The target is the NHR domain of human Neuralized-like protein 4.

Target sequence: AHRFHSTCGKNVTLEEDGTRAVRAAGYAHGLVFSTKELRAEEVFEVKVEELDEKWAGSLRLGLTTLAPGEMGPGAGGGGPGLPPSLPELRTKTTWMVSSCEVRRDGQLQRMNYGRNLERLGVGSRVGVRRGADDTMHILVDGEDMGPAATGIAKNVWAVLDLYGPVRGVSIVSS

Starting minibinder sequence: AVQVFLRAKVDGNDVHISYDYPTKSLIQQSFDSNGKLLKYAAVPVDIDAVDKMNEPESVLKFADKKIKEGQ

Folding the sequences together gives this model.
């Protein structure tokens, strides 16, 4: 079973024994990671538990070759060198989706992918899957949006960014 | 990358506030009801000064102040 790793953005509080993550302040600094690598075809899925609709922007999620355990402990649970947002996480390789866009290390690769992740509500489910064919797929409410990116490394962790209106999420148990 | 985090209606115009991490700048854009850009301003700001604000009006006032100081 997955949990959120204790290495997380400086505005994040982990709850429920690491199965729930909340951005307790601001609109950014909301990075969270799975504790374990994803196995081929494994889905890491969250449910949106809380919104803060005074802010704008998109939940972000994807796969990264940055092992959260390699960051070392930071003061307050935030690792040193974690950026305020996922597009700025470039120390290793990161593939991500936000709104309808796919990015690699912050660089736009594709538009018009999937469903608009700016339009999530409480109860929405969003997941990421590493395909055995080295693809990344995003799932929204259980529906696979198709391959977002190719050439995904074998050793990857799920990463999310509780950005803007998405304040809190919980891991969906498999 | 430029990342919008606030959208507000101000005096009938749509105002977007975003942050551009490479230039470390707060960006304010105002659009009319047809989506035409009316105003663009960018001002260097430490993101941590903005990230601790919990009310949109505080961000809008802060942006206005910083833009006026750079005139």
């Amino acid at each position: 079973a997955h949990r959120f790793h204790s290495t997380c953005g400086k505005n994040v509080t982990l709850e429920e024994d690491g199965t729930r993550a909340v951005r307790a302040a601001g609109y950014a600094h909301g990075l969270v990671f799975s504790t374990k690598e994803l196995r081929a075809e494994e889905v890491f899925e969250v449910k949106v538990e809380e919104l803060d609709e005074k802010w704008a922007g998109s939940l972000r999620l994807g796969l990264t070759t940055l092992a959260p355990g390699e960051m070392g402990p930071g003061a307050g649970g935030g690792g040193p060198g974690l950026p305020p947002s996922l597009p700025e996480l470039r120390t290793k390789t990161t593939w991500m989706v936000s709104s309808c866009e796919v990015r690699r290390d912050g660089q736009l690769q594709r538009m018009n992918y999937g469903r608009n992740l700016e339009r999530l509500g409480v109860g929405s489910r969003v997941g990421v899957r590493r395909g055995a064919d080295d693809t990344m797929h995003i799932l929204v409410d259980g529906e696979d949006m198709g391959p977002a990116a190719t050439g995904i490394a074998k050793n990857v962790w799920a990463v999310l960014d509780l950005y803007g209106p998405v304040r809190g999420v919980s891991i969906v148990s498999s | 990358a430029v990342q919008v985090f606030l959208r507000a209606k101000v005096d009938g115009n749509d105002v977007h506030i975003s942050y551009d991490y490479p230039t470390k700048s707060l960006i304010q854009q105002s659009f009319d009801s047809n989506g035409k850009l009316l105003k663009y301003a960018a001002v260097p700001v430490d993101i941590d000064a903005v990230d601790k604000m919990n009310e949109p009006e505080s961000v809008l006032k802060f942006a206005d102040k910083k833009i006026k100081e750079g005139q």

All structures and effects on binding described here are computed, not measured.

## Variant 1

The binder's first strand receives p.Val4Asn and p.Phe5Ile. Val4 hydrogen-bonds through its backbone to target Tyr163, while Phe5 rests against target Tyr27 and Trp55 and pairs with the Ala56 backbone. The combination is predicted to be neutral, so the starting design remains the baseline. Both replacements preserve those contacts, and Asn4 also meets target Ala56; opposing effects could be cancelling.

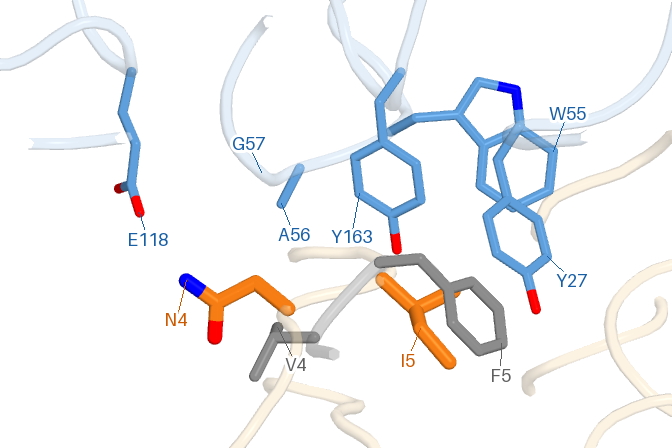
Binder p.Val4Asn and p.Phe5Ile (old side chains gray, new orange), with target residues including Tyr27, Trp55, Ala56 and Tyr163 (blue). The close-ups each come from a single predicted structure, whose polar contacts are dashed; the text follows the consensus of the predictions, so the two can differ.

## Variant 2

Here p.Ala1Met accompanies p.Tyr21Thr. Binder Ala1 grazes target Glu88, and Tyr21 lies against target Pro84 and Glu88. The pair is predicted to be strongly deleterious and is discarded. The binder cannot be placed reliably, leaving the cause unresolved.

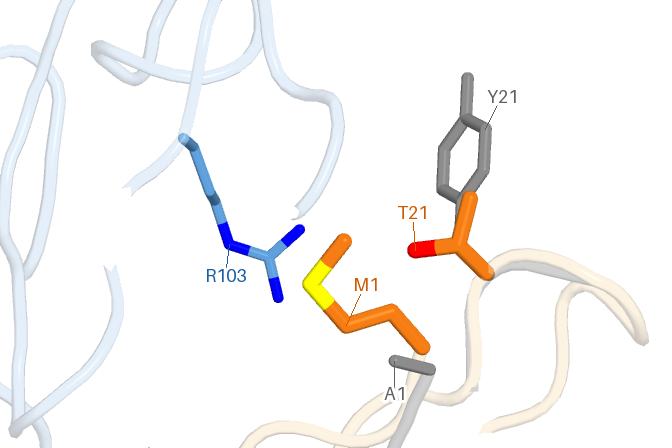
Binder p.Ala1Met and p.Tyr21Thr with target Arg103, the old binder overlaid on the new pose.

## Variant 3

The changes p.Val4Phe and p.Phe5Met replace the valine bonded to target Tyr163 and the ring contacting target Tyr27 and Trp55. Their predicted effect is deleterious, and the baseline stands. Binder Phe4 reaches target Ala56 and Gly57, but neither Met5 nor its neighbour Leu6 packs against target Trp55. Poorer coverage of that tryptophan may account for the loss.

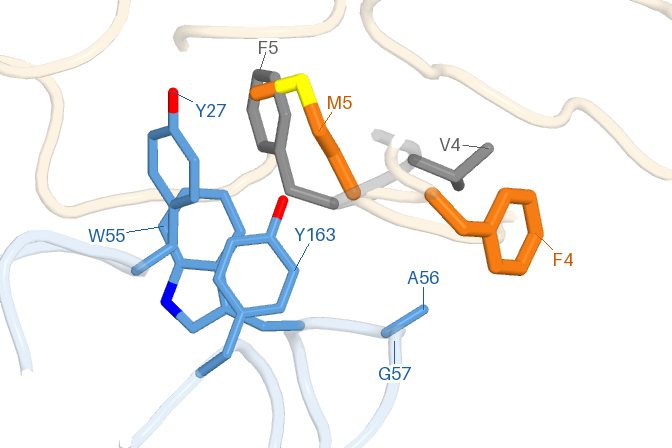
Binder p.Val4Phe and p.Phe5Met beside target Tyr27, Trp55, Ala56 and Gly57.

## Variant 4

In the first helix, p.Asp51Phe replaces an aspartate that touches target His29 and hydrogen-bonds to target Asn11 and the Ala28 backbone. Predicted to be deleterious, it is dropped. The ring settles against target Tyr27, Ala28, Pro84 and Ser85, while binder Gln3 and Val4 lose contacts. Its bulk probably shifts the first strand out of position.

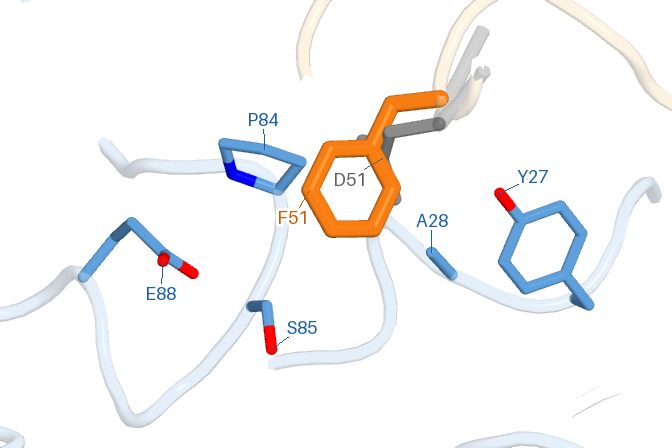
An overlay of binder p.Asp51Phe with target Tyr27, Ala28, Pro84 and Ser85.

## Variant 5

This variant combines p.Phe5Tyr, at the ring facing target Tyr27 and Trp55, with p.Glu55Leu, at a binder loop residue that skims the same tryptophan. The prediction is strongly deleterious, and neither change is kept. No dependable pose emerges. A hydroxyl might be costly to bury at position 5, but its effect is not isolated.

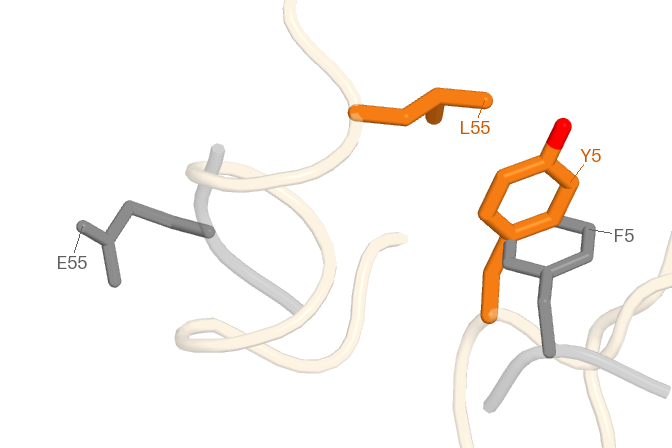
Binder p.Phe5Tyr and p.Glu55Leu, with old and new binders superimposed.

## Variant 6

The loop change p.Met53Val shortens a side chain in faint contact with target Gly26 and Trp55. It is predicted to be deleterious and is set aside. Val53 only brushes target Tyr27, binder Phe5 leaves target Trp55, and binder Val4 loses its bond to target Tyr163. The cost may therefore be indirect, arising from how the binder sits.

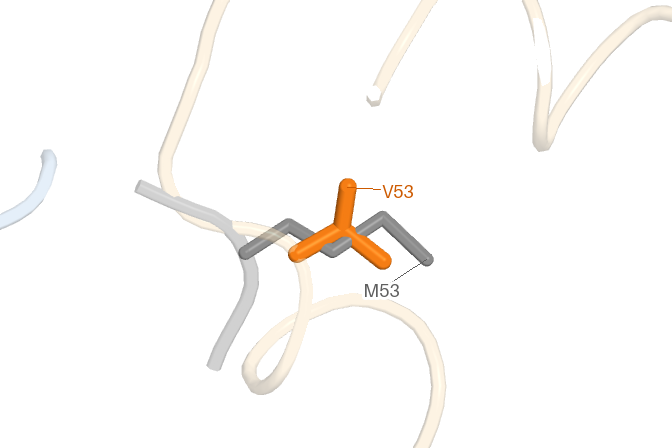
Binder p.Met53Val, with old and new binders superimposed.

## Variant 7

Alone, p.Phe5Ile replaces the ring lying against target Tyr27 and Trp55. This change is predicted to be beneficial and enters the baseline. Ile5 retains both contacts and the backbone bond to target Ala56, which binder Val4 now touches too. A β-branched hydrophobic residue plausibly supports the strand while fitting the aromatic surface. By comparison, p.Val4Asn appears to offset this gain in variant 1, perhaps because asparagine forms strands poorly.

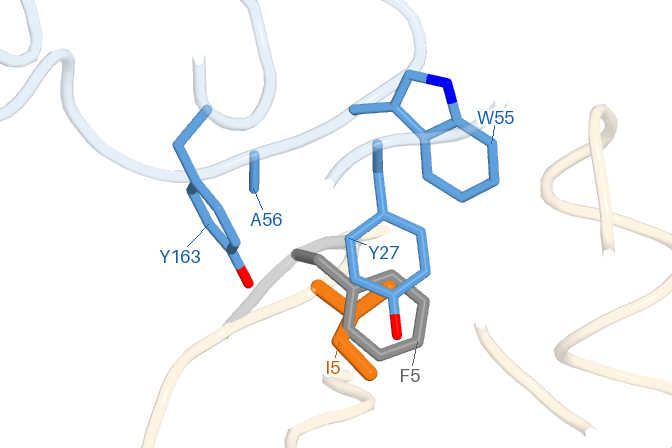
Binder p.Phe5Ile among target Tyr27, Trp55, Ala56 and Tyr163.

## Variant 8

Aspartates are introduced by p.Asn54Asp and p.Pro56Asp. Binder Asn54 hydrogen-bonds to the backbone of target Gly26, and Pro56, in the second helix, contacts target Lys54 and Trp55. Together they are predicted to be strongly deleterious, leaving the baseline unchanged. The resulting placement is too uncertain to interpret, although losing an amide donor and putting charge beside a tryptophan could both contribute.

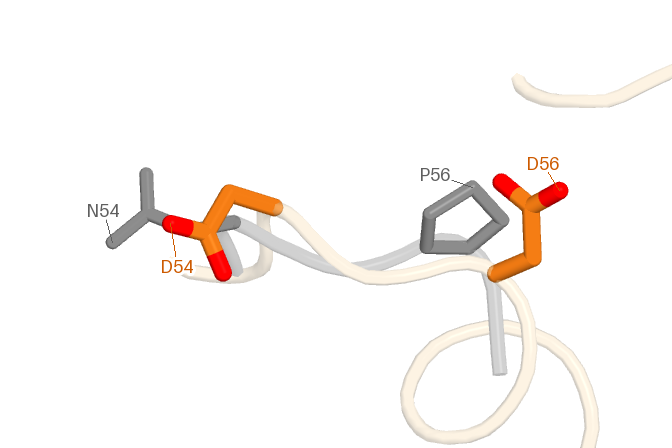
Binder p.Asn54Asp and p.Pro56Asp, with old and new binders superimposed.

## Variant 9

The loop changes p.Tyr21Lys and p.Met53Leu alter the tyrosine on target Pro84 and Glu88 and the methionine near target Gly26 and Trp55. A strongly deleterious effect is predicted, and both are dropped. Lys21 forms a salt bridge with target Glu88, but binder Gln3 loses its interactions with target Arg60, Ser85 and Pro87 while gaining Tyr163. The ion pair apparently cannot compensate for this rearrangement.

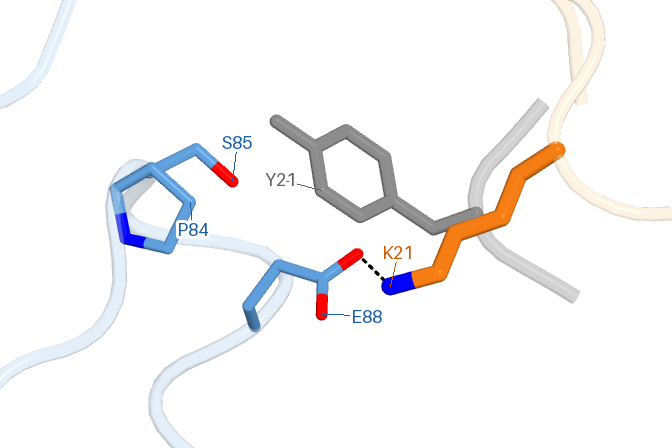
Binder p.Tyr21Lys with target Pro84, Ser85 and Glu88.

## Variant 10

Next, p.Ala1Met is paired with p.Asp48Glu. Binder Ala1 lightly touches target Glu88, Arg90, Arg103 and Gly106; Asp48, in the first helix, has no consistent partner in this baseline. The pair is predicted to be beneficial and is carried forward. Met1 extends over target Pro87 and Arg103, whereas Glu48 finds no lasting contact. Added nonpolar packing is a plausible reason, though it is not isolated, and Met1 also occurs in the deleterious variant 2.

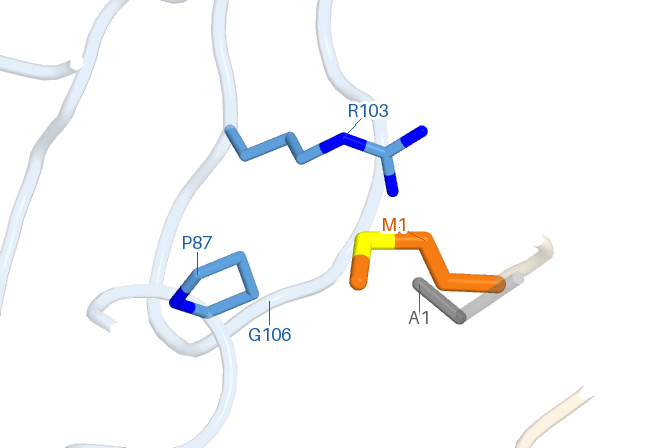
Binder p.Ala1Met with target Pro87, Arg103 and Gly106.

## Variant 11

With p.Pro22Asp and p.Asp51Ala, the binder exchanges a loop proline lacking stable target contacts and an aspartate that touches target Tyr27 and hydrogen-bonds to His29. The predicted effect is beneficial, and both join the baseline. Ala51 meets target Pro84, binder Glu48 takes over the bond to target His29, and Asp22 has no regular partner. A small side chain may fit position 51 better, but either change could be responsible.

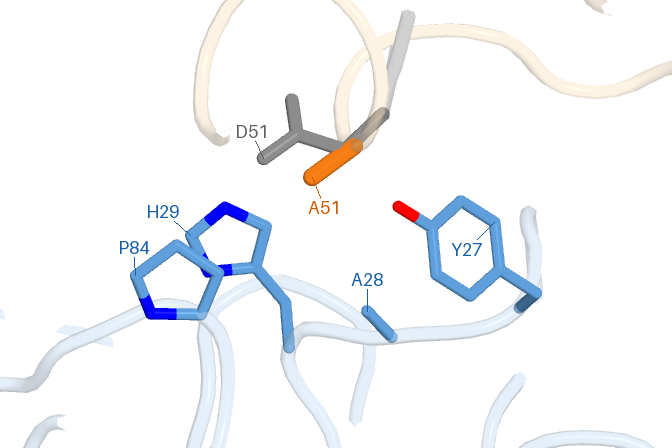
Binder p.Asp51Ala with target Tyr27, Ala28, His29 and Pro84.

## Variant 12

The changes are p.Tyr21Thr and p.Met53Pro. Binder Tyr21 now hydrogen-bonds to target Ser85 and covers Pro87 and Glu88, while binder Met53 skims target Gly26, Tyr27 and Trp55. This variant is predicted to be neutral and is not adopted. Thr21 holds only target Glu88, but binder Asp22 gains a salt bridge to target Arg90. That bridge, unavailable in variant 2, may compensate for the missing ring.

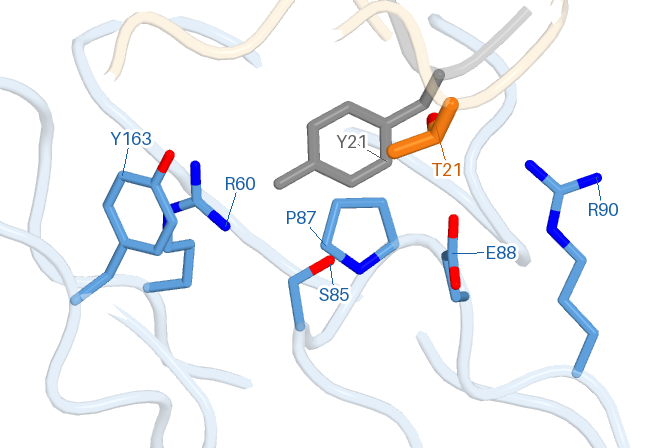
Binder p.Tyr21Thr near target Ser85, Pro87, Glu88 and Arg90.

## Variant 13

Acidic residues enter through p.Leu6Glu and p.Tyr21Asp, replacing a first-strand leucine on target Trp55 and the tyrosine on target Ser85, Pro87 and Glu88. The outcome is predicted to be strongly deleterious, so the baseline stands. Glu6 gives up the tryptophan contact, and Asp21 bridges to target Arg90 but sits close to Glu88. Lost hydrophobic packing and charge repulsion are both likely costs.

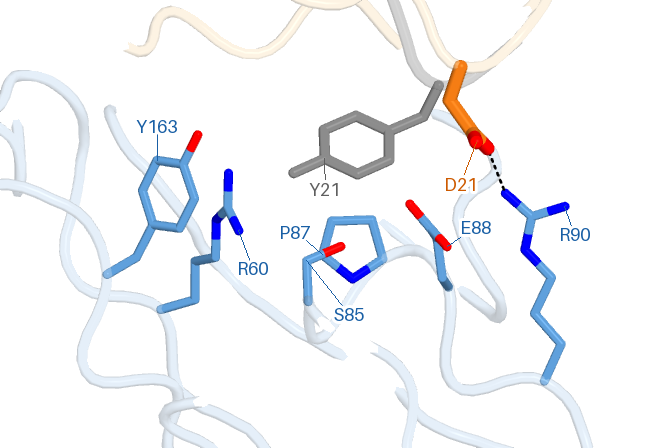
Binder p.Tyr21Asp near target Ser85, Pro87, Glu88 and Arg90.

## Variant 14

Here p.Val4Gln accompanies p.Glu48Arg. Binder Val4 contacts target Ala56 and Tyr163, and Glu48 hydrogen-bonds to target His29 and touches Pro84. The prediction is neutral, and neither is retained. Gln4 keeps the backbone bond to target Tyr163 and adds a hydrogen bond to Glu118, while Arg48 loses target His29. Gains and losses may roughly balance.

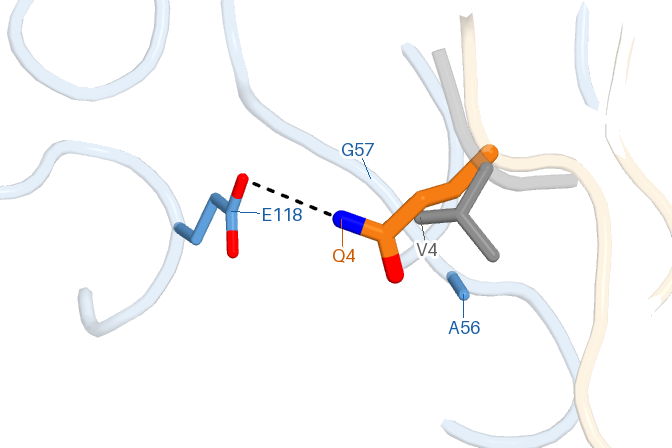
Binder p.Val4Gln with target Ala56, Gly57 and Glu118.

## Variant 15

The pair p.Asn54Ser and p.Pro56Val alters the amide bonded to target Gly26 and the proline against target Lys54 and Trp55. It is predicted to be deleterious and is discarded. Val56 preserves the packing, but Ser54 lacks the hydrogen bond. Serine's shorter reach or the loss of proline's rigidity could loosen this region.

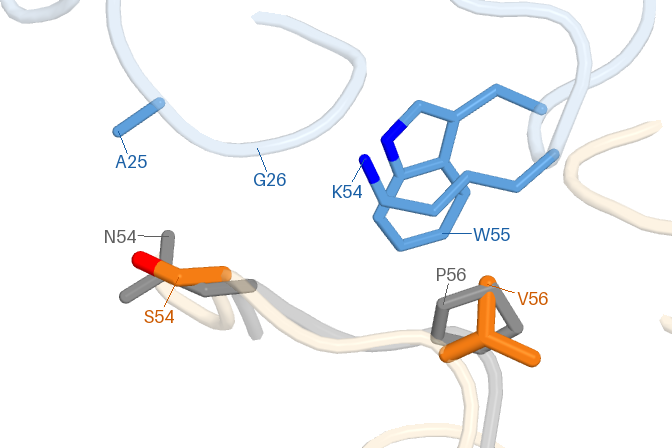
Binder p.Asn54Ser and p.Pro56Val with target Ala25, Gly26, Lys54 and Trp55.

## Variant 16

This variant carries p.Gln3Thr and p.Asn54His. Binder Gln3 currently lies against target Arg60 and Tyr163 and hydrogen-bonds to Ser98; binder Asn54 bonds to target Gly26. Predicted to be neutral, the changes are not kept. Thr3 hydrogen-bonds to target Arg60 and Tyr163, and His54 trades the Gly26 bond for packing against target Ala25. These contacts seem to be adequate substitutes.

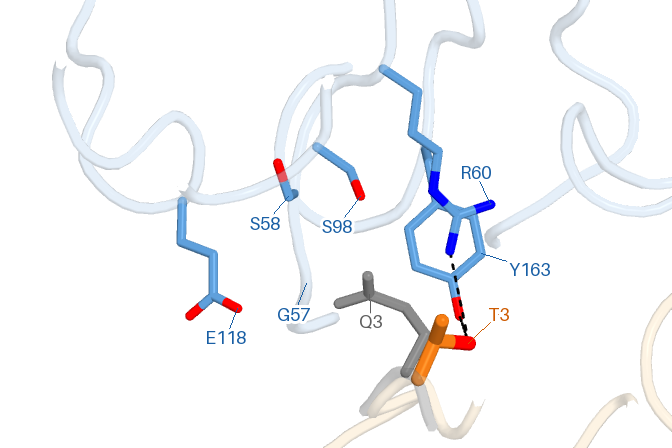
Binder p.Gln3Thr near target Arg60, Ser98 and Tyr163.

## Variant 17

In the first helix, p.Ile47Leu reshapes a side chain resting on target Pro84. Its predicted effect is neutral, and Ile47 stays. Leu47 keeps that contact and also reaches target Glu88, suggesting that either aliphatic shape fits.

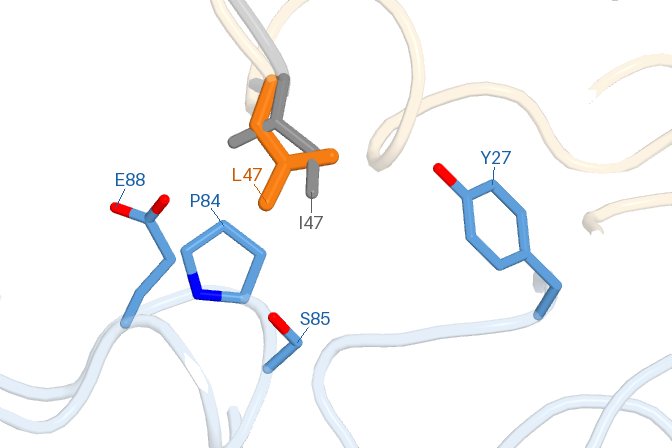
Binder p.Ile47Leu with target Tyr27, Pro84, Ser85 and Glu88.

## Variant 18

The changes p.Tyr21Asn and p.Lys24Gly replace the tyrosine on target Ser85, Pro87 and Glu88 and a third-strand lysine grazing Glu88. They are predicted to be slightly beneficial and enter the baseline. Asn21 touches target Glu88, Gly24 has no persistent partner, and binder Gln3 regains target Pro87. The contacts do not clearly explain the small gain.

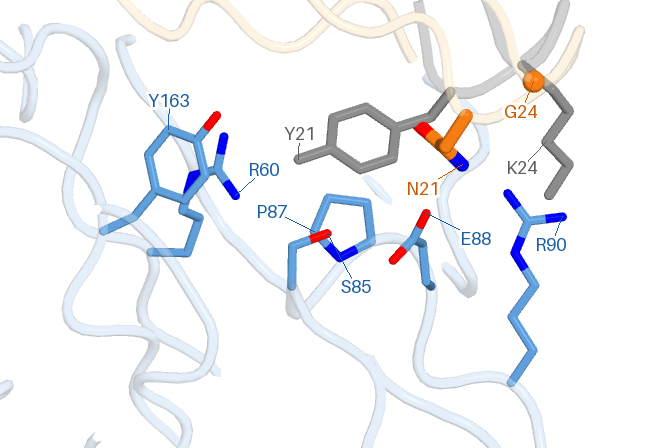
Binder p.Tyr21Asn and p.Lys24Gly with target Ser85, Pro87, Glu88 and Arg90.

## Final design and target preferences

Variant 18 is the best design overall and is predicted to be far better than the start. It carries p.Ala1Met, p.Phe5Ile, p.Tyr21Asn, p.Pro22Asp, p.Lys24Gly, p.Asp48Glu and p.Asp51Ala.

Final sequence: MVQVILRAKVDGNDVHISYDNDTGSLIQQSFDSNGKLLKYAAVPVDIEAVAKMNEPESVLKFADKKIKEGQ

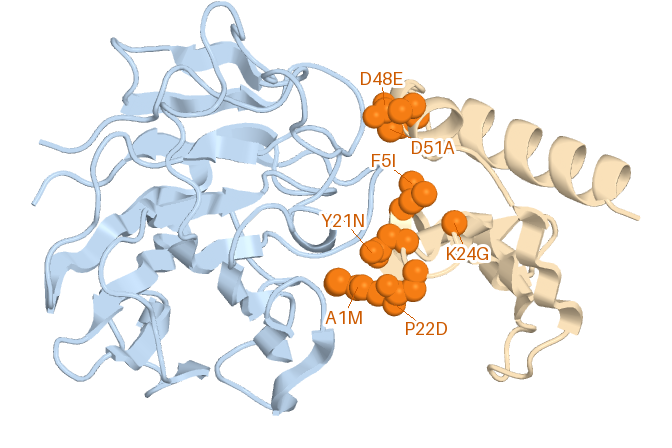
The final complex, with the target pale blue, the binder pale orange and side chains differing from the start as orange spheres.

The predictions favor a binder strand whose backbone bonds to target Ala56 and Tyr163, with nonpolar side chains covering target Tyr27 and Trp55. Binder Ile5 has the clearest support, and Leu6, Val50, Pro56 and Val59 complete that cover. Nearby, binder position 3 suits a neutral hydrogen-bonding residue facing target Arg60, Met1 spans target Pro87, Met96 and Arg103, and an aliphatic residue at 47 meets target Pro84.

Around this core, the favored design pairs binder Arg7, Asp22 and Glu48 with target Glu118, Arg90 and Lys10, respectively, and bonds binder Asn54 to target Gly26. Binder position 51 suits a small residue, and position 21 accepts smaller uncharged polar residues in designs containing Asp22.

The predictions disfavor phenylalanine at binder position 51, valine at 53 and, alongside Ile5, asparagine at 4. Paired changes argue more tentatively against charge at 21, acids at 6, 54 or 56, tyrosine or methionine at 5, and Ser54 with Val56.